User: The target is a ferredoxin from Oxalobacteraceae.

Target sequence: MQATQLRDRFNQVEQCIDNAAQMCEMSSDVPDRLRTCLTELEQESDHAIQAAEQGQAQEQIRQCVSKLEKIGDRAMQACSQSDYIDVQLQNAVRQARKAISSLKQQLH

Starting nanobody sequence: QLQLVESGGGLVQAGGSMRLSCAASRNIPLFRPGWHRQAPGKQRELVAKIRNKFIFYADSVKGRFTISRDNTKNTVYLQMNSLKVEDTAVYYCAAREYAIAPTYWGQGTQVTVSS

Folding the sequences together gives this model.
């Protein structure tokens, strides 16, 4: 994957994560474990973007994306384990997870 | 249309300090405000950003640069200390109006660090 395409994909992932985080902040009844997952997604997406911009090896970038995927899975699990979570927040988490999966596939 | 205007750039000696400012054209809070830079012949890179409770810094500037903001003025600052020649770049302010809005960029301000 070329550097420009990789950067565009990370920007898409970041935007989905930001949308979920913003909806989380506007919601009053969000489980702590979901809030924690979204904070981790924000931090790890920043790490992944930094690695890509610094020209780190593609294996290191794949490791960053794999970590994002695991955090995204935990966020989805937190959504499914609670019936208090607003549907739009759940959809935003789902879209972030989908964007991560798409990025992971394109690193092959 | 949101416009971002950077100021404060210029020429500075290595080891010196400089403070950049970024003001929004409208009286609105900036979402995920940050600073990027582009050195000659290089790609634009993230320098610092404010993300909810967290502040991110590129490894190359940690301990030397500080991002802050004044919500009453809708202004974002980048304090740059212990400047090095490799910090020479055009610095861009970036922000959004909300999470899924397009990113708006300033026109950039030149920072030149001489040895």
């Amino acid at each position: 994957m070329q550097a420009t395409q990789l950067r565009d994909r990370f920007n898409q992932v970041e935007q989905c994560i930001d949308n979920a985080a913003q909806m989380c902040e506007m919601s009053s009844d969000v489980p702590d474990r979901l809030r924690t997952c979204l904070t981790e997604l924000e931090q790890e997406s920043d790490h992944a973007i930094q690695a890509a911009e610094q020209g780190q090896a593609q294996e290191q970038i794949r490791q960053c994306v794999s970590k994002l995927e695991k955090i995204g899975d935990r966020a989805m699990q937190a959504c499914s384990q609670s019936d208090y979570i607003d549907v739009q927040l759940q959809n935003a988490v789902r879209q972030a997870r989908k964007a991560i999966s798409s990025l992971k596939q394109q690193l092959h | 249309q949101l416009q971002l205007v950077e100021s404060g750039g210029g020429l500075v000696q290595a080891g010196g300090s400089m403070r950049l400012s970024c003001a929004a054209s409208r009286n609105i809070p900036l979402f995920r405000p940050g600073w990027h830079r582009q050195a000659p012949g290089k790609q634009r890179e993230l320098v610092a950003k404010i993300r909810n409770k967290f502040i991110f810094y590129a490894d190359s500037v940690k301990g030397r640069f500080t991002i802050s903001r004044d919500n009453t003025k809708n202004t974002v600052y980048l304090q740059m200390n212990s400047l090095k020649v490799e910090d020479t770049a055009v610095y861009y302010c970036a922000a959004r109006e909300y999470a899924i809005a397009p990113t708006y960029w300033g026109q950039g301000t030149q920072v030149t660090v001489s040895s």

Reply: None of these binders has been made or tested, so their structures and binding effects are all predictions.

User: Is tyrosine in place of the binder's Phe54 tolerated without loss of affinity?

Reply: Yes, and predicted affinity even improves, making this variant the reference. In CDR2, phenylalanine rests against target Thr39, whereas tyrosine only grazes target Thr39 and Gln43. Binder Arg32 also loses its salt bridge to target Asp18, so the contacts do not explain the gain.

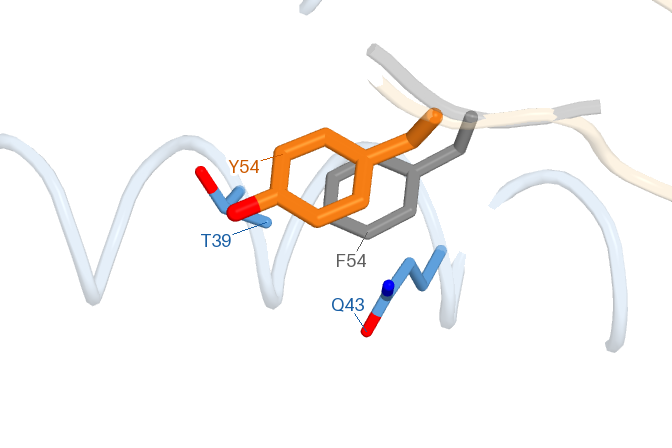
Tyrosine (orange) in place of Phe54 (gray), with target Thr39 and Gln43 (blue). Here and below, any dashes link polar atoms that lie close in one sampled model; the text goes by what most predictions agree on, which may be fewer bonds.

User: How does binding shift, if at all, with proline in place of the binder's Asn52 and asparagine in place of Ala58?

Reply: It shifts upward in the prediction, and both CDR2 mutations join the reference. Proline keeps asparagine's packing against target Glu25 but gives up the hydrogen bond. Position 58 stays peripheral, brushing target Gln50 and now Glu53, while binder Arg32 regains its bridge to target Asp18. Neither mutation can be credited alone.

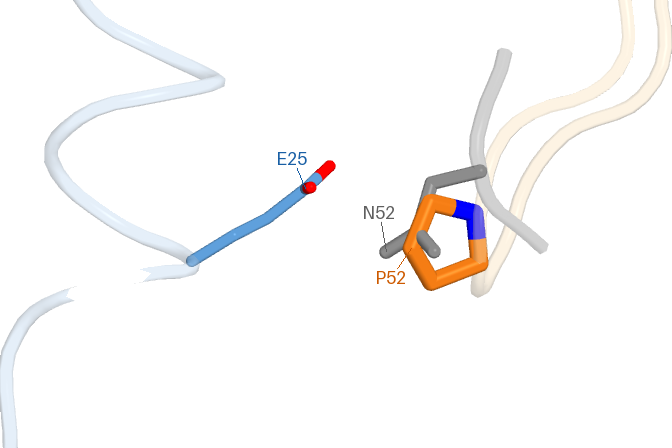
Proline in place of Asn52, with target Glu25.

User: Does histidine in place of the binder's Asn58 sacrifice binding strength?

Reply: No, predicted strength is preserved, and the reference keeps asparagine. Histidine turns a glancing contact with target Gln50 into packing and a hydrogen bond. A bond at the rim may add little because water can satisfy the same groups.

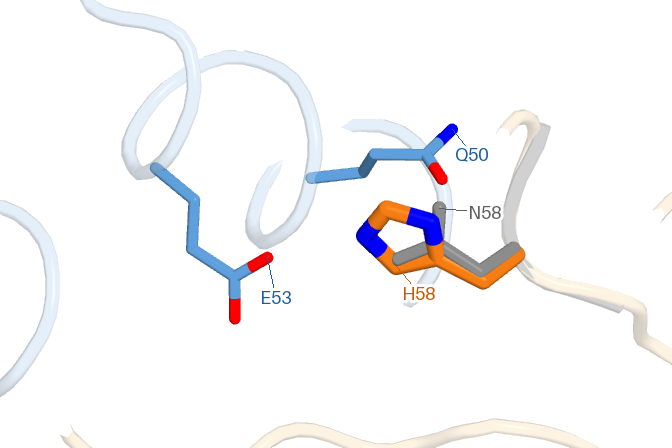
Histidine in place of Asn58, with target Gln50 and Glu53.

User: By your best estimate, do serine in place of the binder's Arg32 and valine in place of Ile100 strengthen, weaken or preserve binding?

Reply: They preserve it, by this estimate, and the reference stands. In CDR1, Arg32 forms salt bridges with target Asp18, Glu25 and Glu42, whereas serine makes no lasting contact. In CDR3, position 100 moves from target Met23 to Asn19. Binder Phe31 gains packing on target Asp18 and binder Arg51 a bridge to target Glu14, which may compensate.

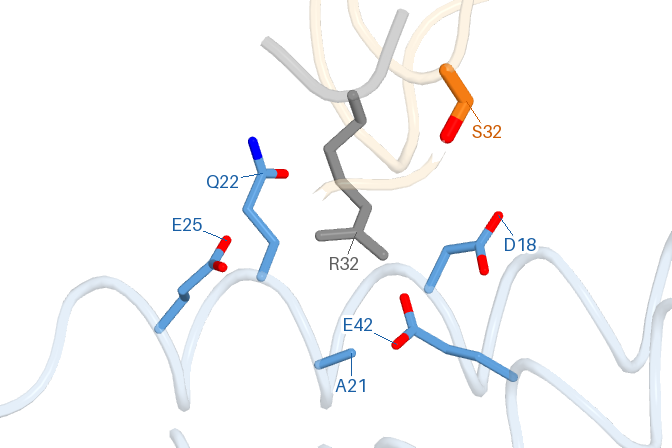
Serine in place of Arg32, with target Asp18, Gln22, Glu25 and Glu42.

User: Are asparagine in place of the binder's Phe31 and arginine in place of Tyr54 tolerated?

Reply: No, much of the predicted affinity is lost. In the reference, Phe31 of CDR1 only brushes target Gln22, but Tyr54 now lies against target Glu42, Gln43 and Asp46, hydrogen bonding to the last. Removing that ring may matter, though the variant cannot be placed reliably enough to tell.

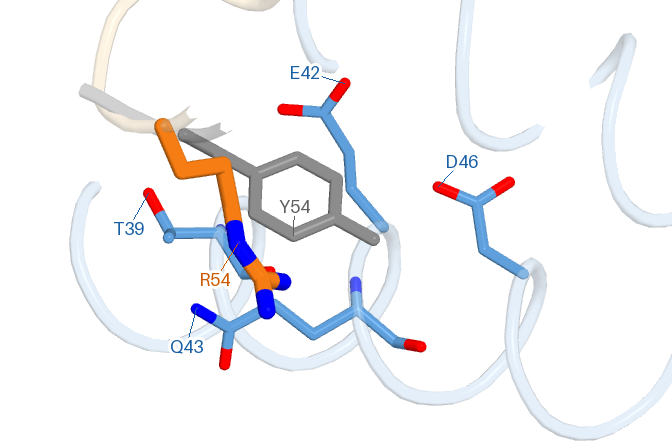
Arginine in place of Tyr54, overlaid on the reference pose, with target Thr39, Glu42, Gln43 and Asp46.

User: Which way, if any, does binding shift with arginine in place of the binder's Tyr54 and tyrosine in place of Phe56?

Reply: It is predicted to shift far downward. In CDR2, Phe56 normally sits against target Asp46 and Gln50, so this trial alters both rings that meet Asp46. No dependable bound arrangement emerges, and the blame cannot be divided.

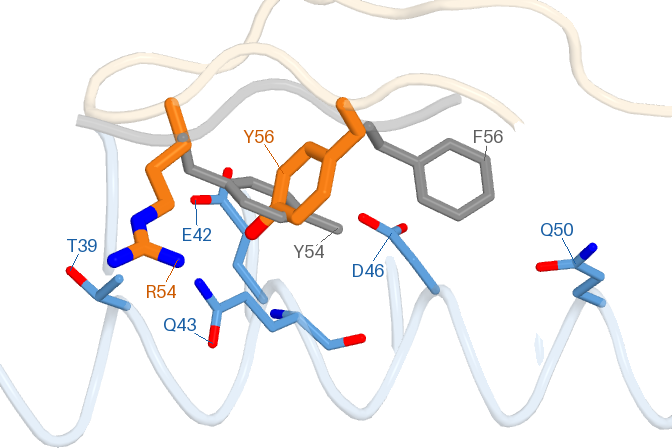
Arginine in place of Tyr54 and tyrosine in place of Phe56, with target Glu42, Gln43, Asp46 and Gln50.

User: Does lysine in place of the binder's Phe56 cost binding strength?

Reply: Yes, predicted strength falls steeply, here from a single mutation. Lysine might seem a natural partner for target Asp46, yet the variant has no convincing bound position. The likely inference is that the surface at target Asp46 and Gln50 suits a flat, nonpolar ring better than a flexible, charged chain.

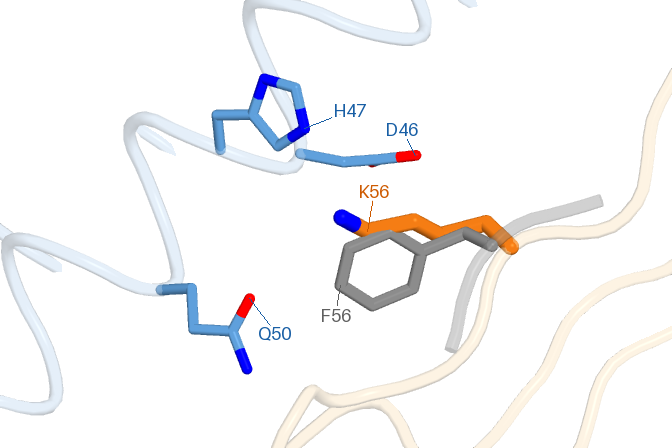
Lysine in place of Phe56, with target Asp46, His47 and Gln50.

User: What is your estimate for tyrosine in place of the binder's Lys49 with arginine in place of Phe56?

Reply: They weaken binding greatly, by this estimate. In CDR2, Lys49 bridges target Glu14 and Asp46 with a charge that tyrosine lacks. The variant's contacts are uncertain, and losing the Phe56 ring could be enough to explain the drop.

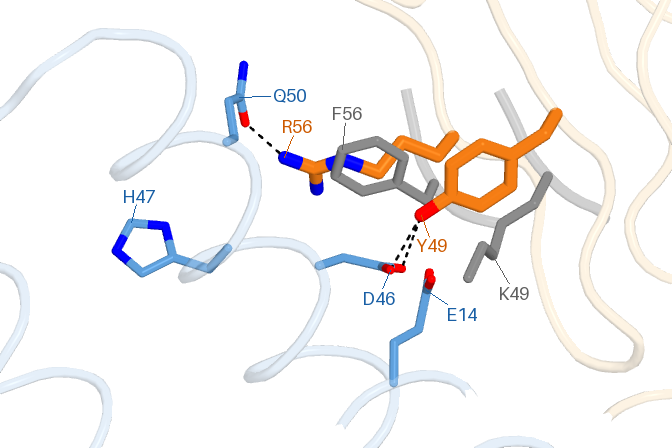
Arginine in place of Phe56 and tyrosine in place of Lys49, with target Glu14, Asp46, His47 and Gln50.

User: Does the binder tolerate lysine in place of Arg32 with alanine in place of Tyr54?

Reply: No, computed affinity drops sharply. The binder shifts, and lysine pairs with target Glu14 and Asp18 where arginine reaches Asp18, Glu25 and Glu42. Alanine keeps none of tyrosine's packing. Since an earlier trial tolerates losing Arg32, the missing ring is the likelier cause, though it is not isolated.

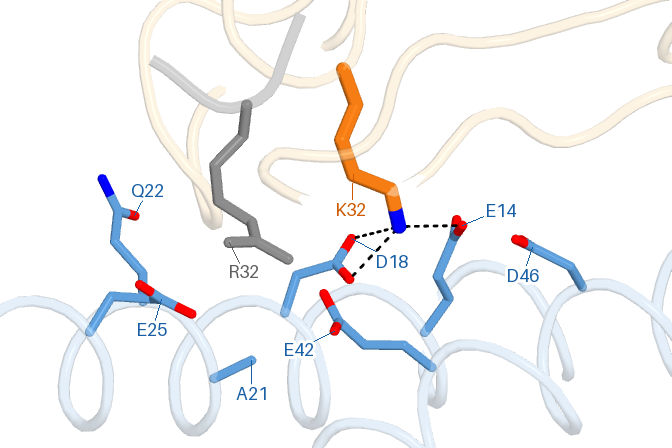
Lysine in place of Arg32, with target Glu14, Asp18, Glu25 and Glu42.

User: Can you tell me how binding shifts with arginine in place of the binder's Lys49 and phenylalanine in place of Ala99?

Reply: Modelled binding shifts steeply downward. Arginine retains the charge that serves target Glu14 and Asp46, while phenylalanine adds bulk where Ala99, in CDR3, meets target Gln22 and Met26. Either larger side chain might crowd the interface, but there is no trustworthy structure to check.

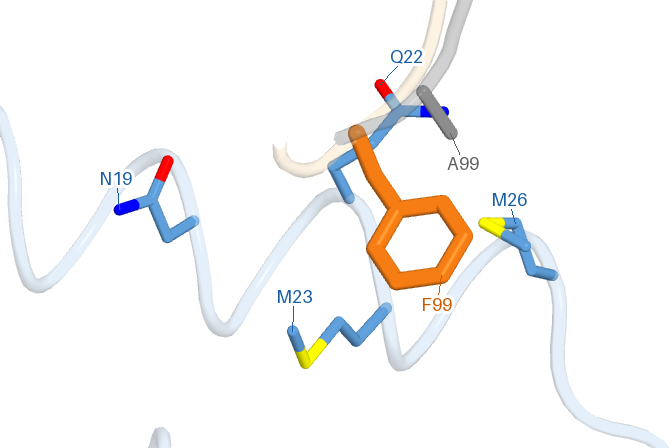
Phenylalanine in place of Ala99, overlaid on the reference pose, with target Asn19, Gln22, Met23 and Met26.

User: Is strength sacrificed with serine in place of both Arg51 and Ala99 of the binder?

Reply: Yes, a great deal, according to the prediction. In CDR2, Arg51 bridges target Asp18 and Glu42, whereas serine scarcely reaches target Asp46. As the binder moves, position 99 trades packing on target Gln22 and Met26 for packing on Asp18 and a hydrogen bond to Gln22. The new contacts apparently fall short of replacing the old.

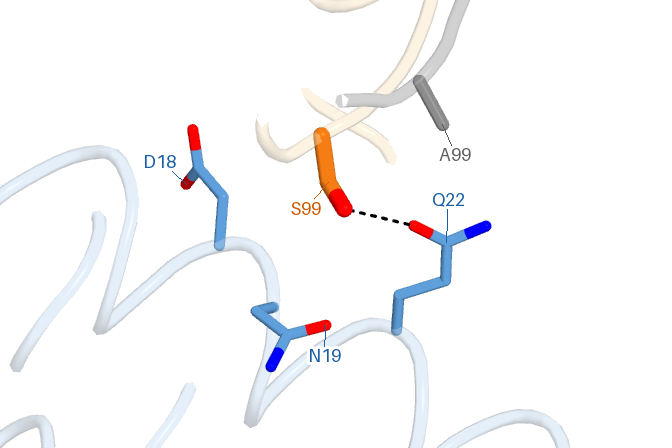
Serine in place of Ala99, with the reference overlaid on the new pose beside target Asp18, Asn19 and Gln22.

User: Would you expect histidine in place of the binder's Pro52 and tyrosine in place of Phe56 to strengthen, weaken or preserve binding?

Reply: They are expected to weaken it severely. The mutations alter residues that lie against target Glu25 and against Asp46 and Gln50, and leave the binder's placement unresolved. Both trials with Tyr56 fare badly, suggesting that even an added hydroxyl is unwelcome, although each includes another mutation.

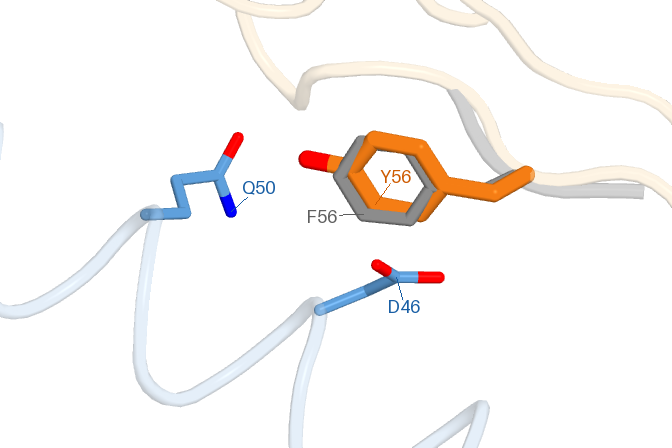
Tyrosine in place of Phe56, overlaid on the reference pose, with target Asp46 and Gln50.

User: Are glutamate in place of the binder's Lys49 and lysine in place of Arg96 tolerated without loss of affinity?

Reply: No, the predicted loss is large. Glutamate puts a negative charge where lysine pairs with target Glu14 and Asp46. In CDR3, Arg96 bridges target Asp18 and hydrogen bonds to target Asn19, which lysine may not reproduce. Repulsion at position 49 is plausible, but the new contacts cannot be read with confidence.

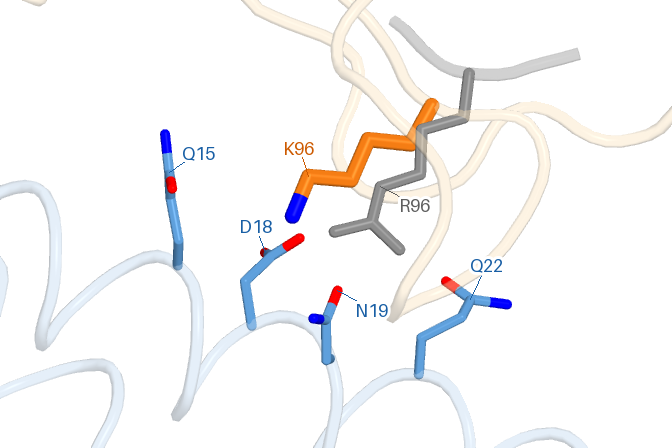
Lysine in place of Arg96, overlaid on the reference pose, with target Gln15, Asp18, Asn19 and Gln22.

User: Does binding shift with serine in place of the binder's Arg32 and valine in place of Ala99?

Reply: It shifts far downward in the prediction. Serine gives up arginine's salt bridges, the binder repositions, and position 99 moves from target Gln22 and Met26 to Asp18 and Asn19. Ser32 is tolerated alongside Val100, so suspicion falls on the branched side chain at 99, or on the combination.

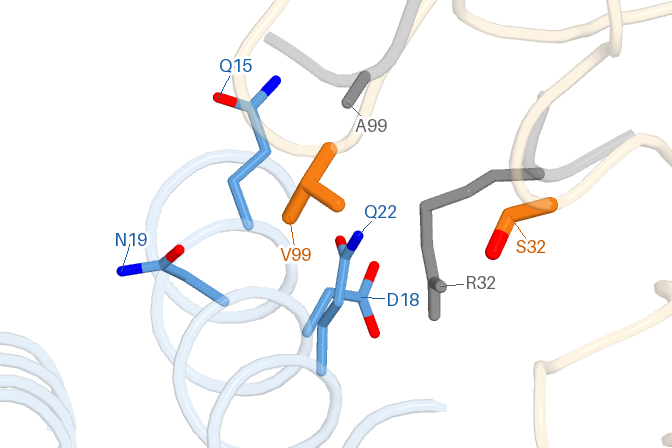
Serine in place of Arg32 and valine in place of Ala99, with the reference overlaid on the new pose beside target Gln15, Asp18, Asn19 and Gln22.

User: Does isoleucine in place of the binder's Arg51 sacrifice binding strength?

Reply: No, computed strength is about the same, and the reference is unchanged. The bridges to target Asp18 and Glu42 give way to packing on Glu42, while binder Phe31 and Ala99 settle against target Asp18. Packing may substitute for charge here, which the small serine tried earlier could hardly offer.

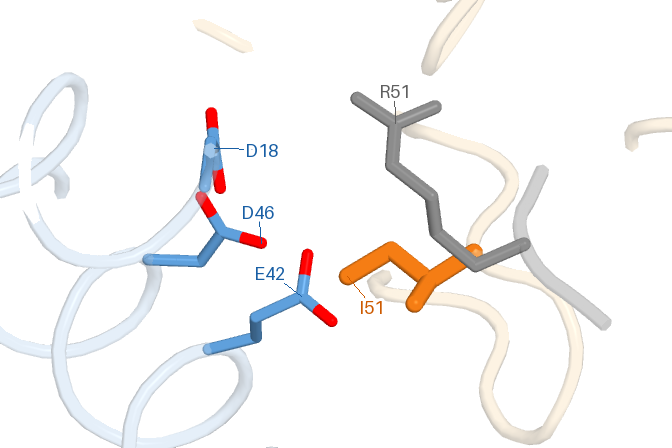
Isoleucine in place of Arg51, with target Asp18, Glu42 and Asp46.

User: What is your best estimate for arginine in place of the binder's Tyr54 with valine in place of Ala99?

Reply: Binding weakens greatly, by this estimate. The pair removes the ring from target Glu42, Gln43 and Asp46 and enlarges the residue facing target Gln22 and Met26. Without a reliable model of the complex, either could be responsible.

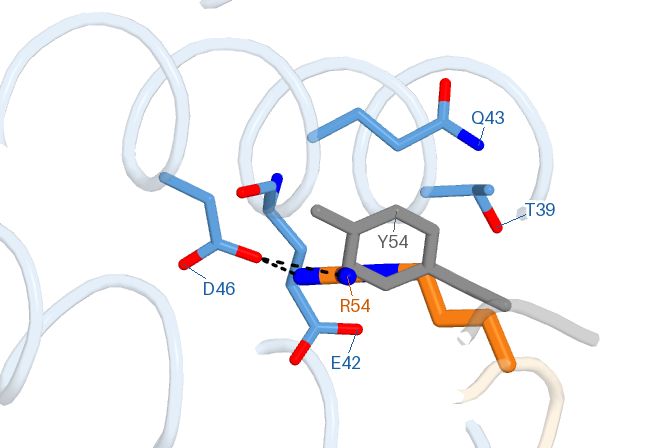
Arginine in place of Tyr54, with target Thr39, Glu42, Gln43 and Asp46.

User: Are serine in place of the binder's Arg32 and arginine in place of Tyr54 tolerated?

Reply: Yes, and predicted affinity even improves, so both enter the reference. The binder shifts, with serine only skimming target Glu14 and Asp18 instead of forming arginine's bridges. Arg54 exchanges tyrosine's hold on target Asp46 for packing on target Thr39 and Gln43 and a backbone hydrogen bond to target Glu42. Binder Arg51 gains packing on target Glu14 and a hydrogen bond to the Glu42 backbone.

Every unfavorable trial with Arg54 retains Arg32, so shortening that residue may permit a pose that suits Arg54. Those trials also carry other mutations, which leaves this an inference.

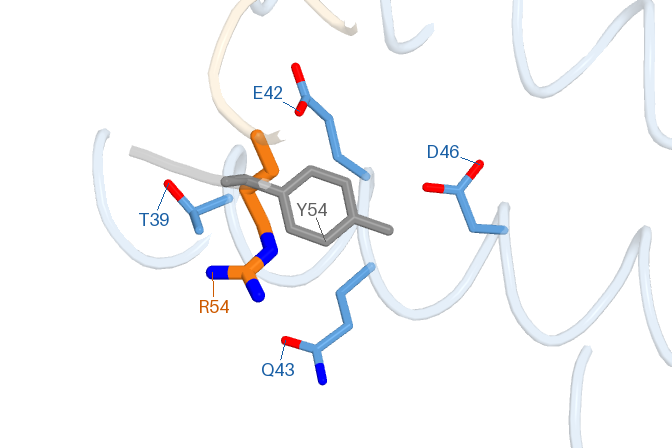
Arginine in place of Tyr54, with target Thr39, Glu42, Gln43 and Asp46.

User: Which design ranks highest, and what does this target want from a binder?

Reply: The latest reference ranks highest, with predicted binding far better than the start's. It carries Ser32, Pro52, Arg54 and Asn58.

Final sequence: QLQLVESGGGLVQAGGSMRLSCAASRNIPLFSPGWHRQAPGKQRELVAKIRPKRIFYNDSVKGRFTISRDNTKNTVYLQMNSLKVEDTAVYYCAAREYAIAPTYWGQGTQVTVSS

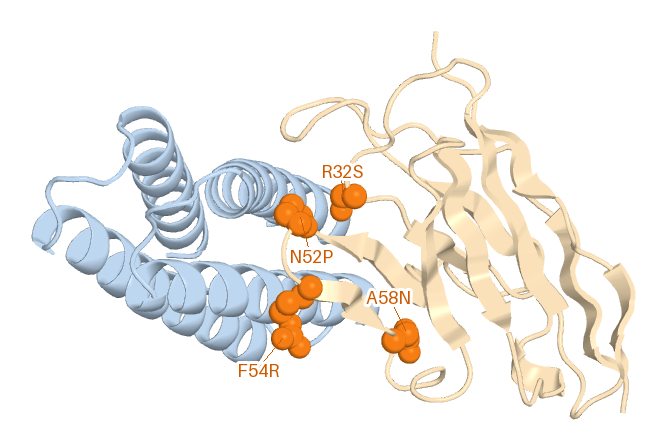
The final complex, with the target pale blue, the binder pale orange and side chains that differ from the start as orange spheres.

The predictions favor positive charges against this acidic, helical surface. Binder Lys49 bridges target Glu14 and Asp46, binder Arg51 target Asp18 and Asp46, binder Lys53 target Glu25, and binder Arg96 target Glu14 and Asp18. Charge is not required throughout, since isoleucine serves about as well at 51 in the earlier reference.

They also favor close packing around those charges. The clearest preference is phenylalanine at binder position 56, against target Asp46. Binder Phe31 and Pro52 cover target Asp18 and Gln22, while binder Ala99, Ile100 and Ala101 line target Gln15, Asp18 and Asn19. At binder position 54, they favor tyrosine over phenylalanine, and arginine when paired with Ser32.

They argue against lysine at 56 and, less firmly because the mutations come in pairs, against tyrosine or arginine there, alanine at 54, replacing Lys49 or enlarging Ala99.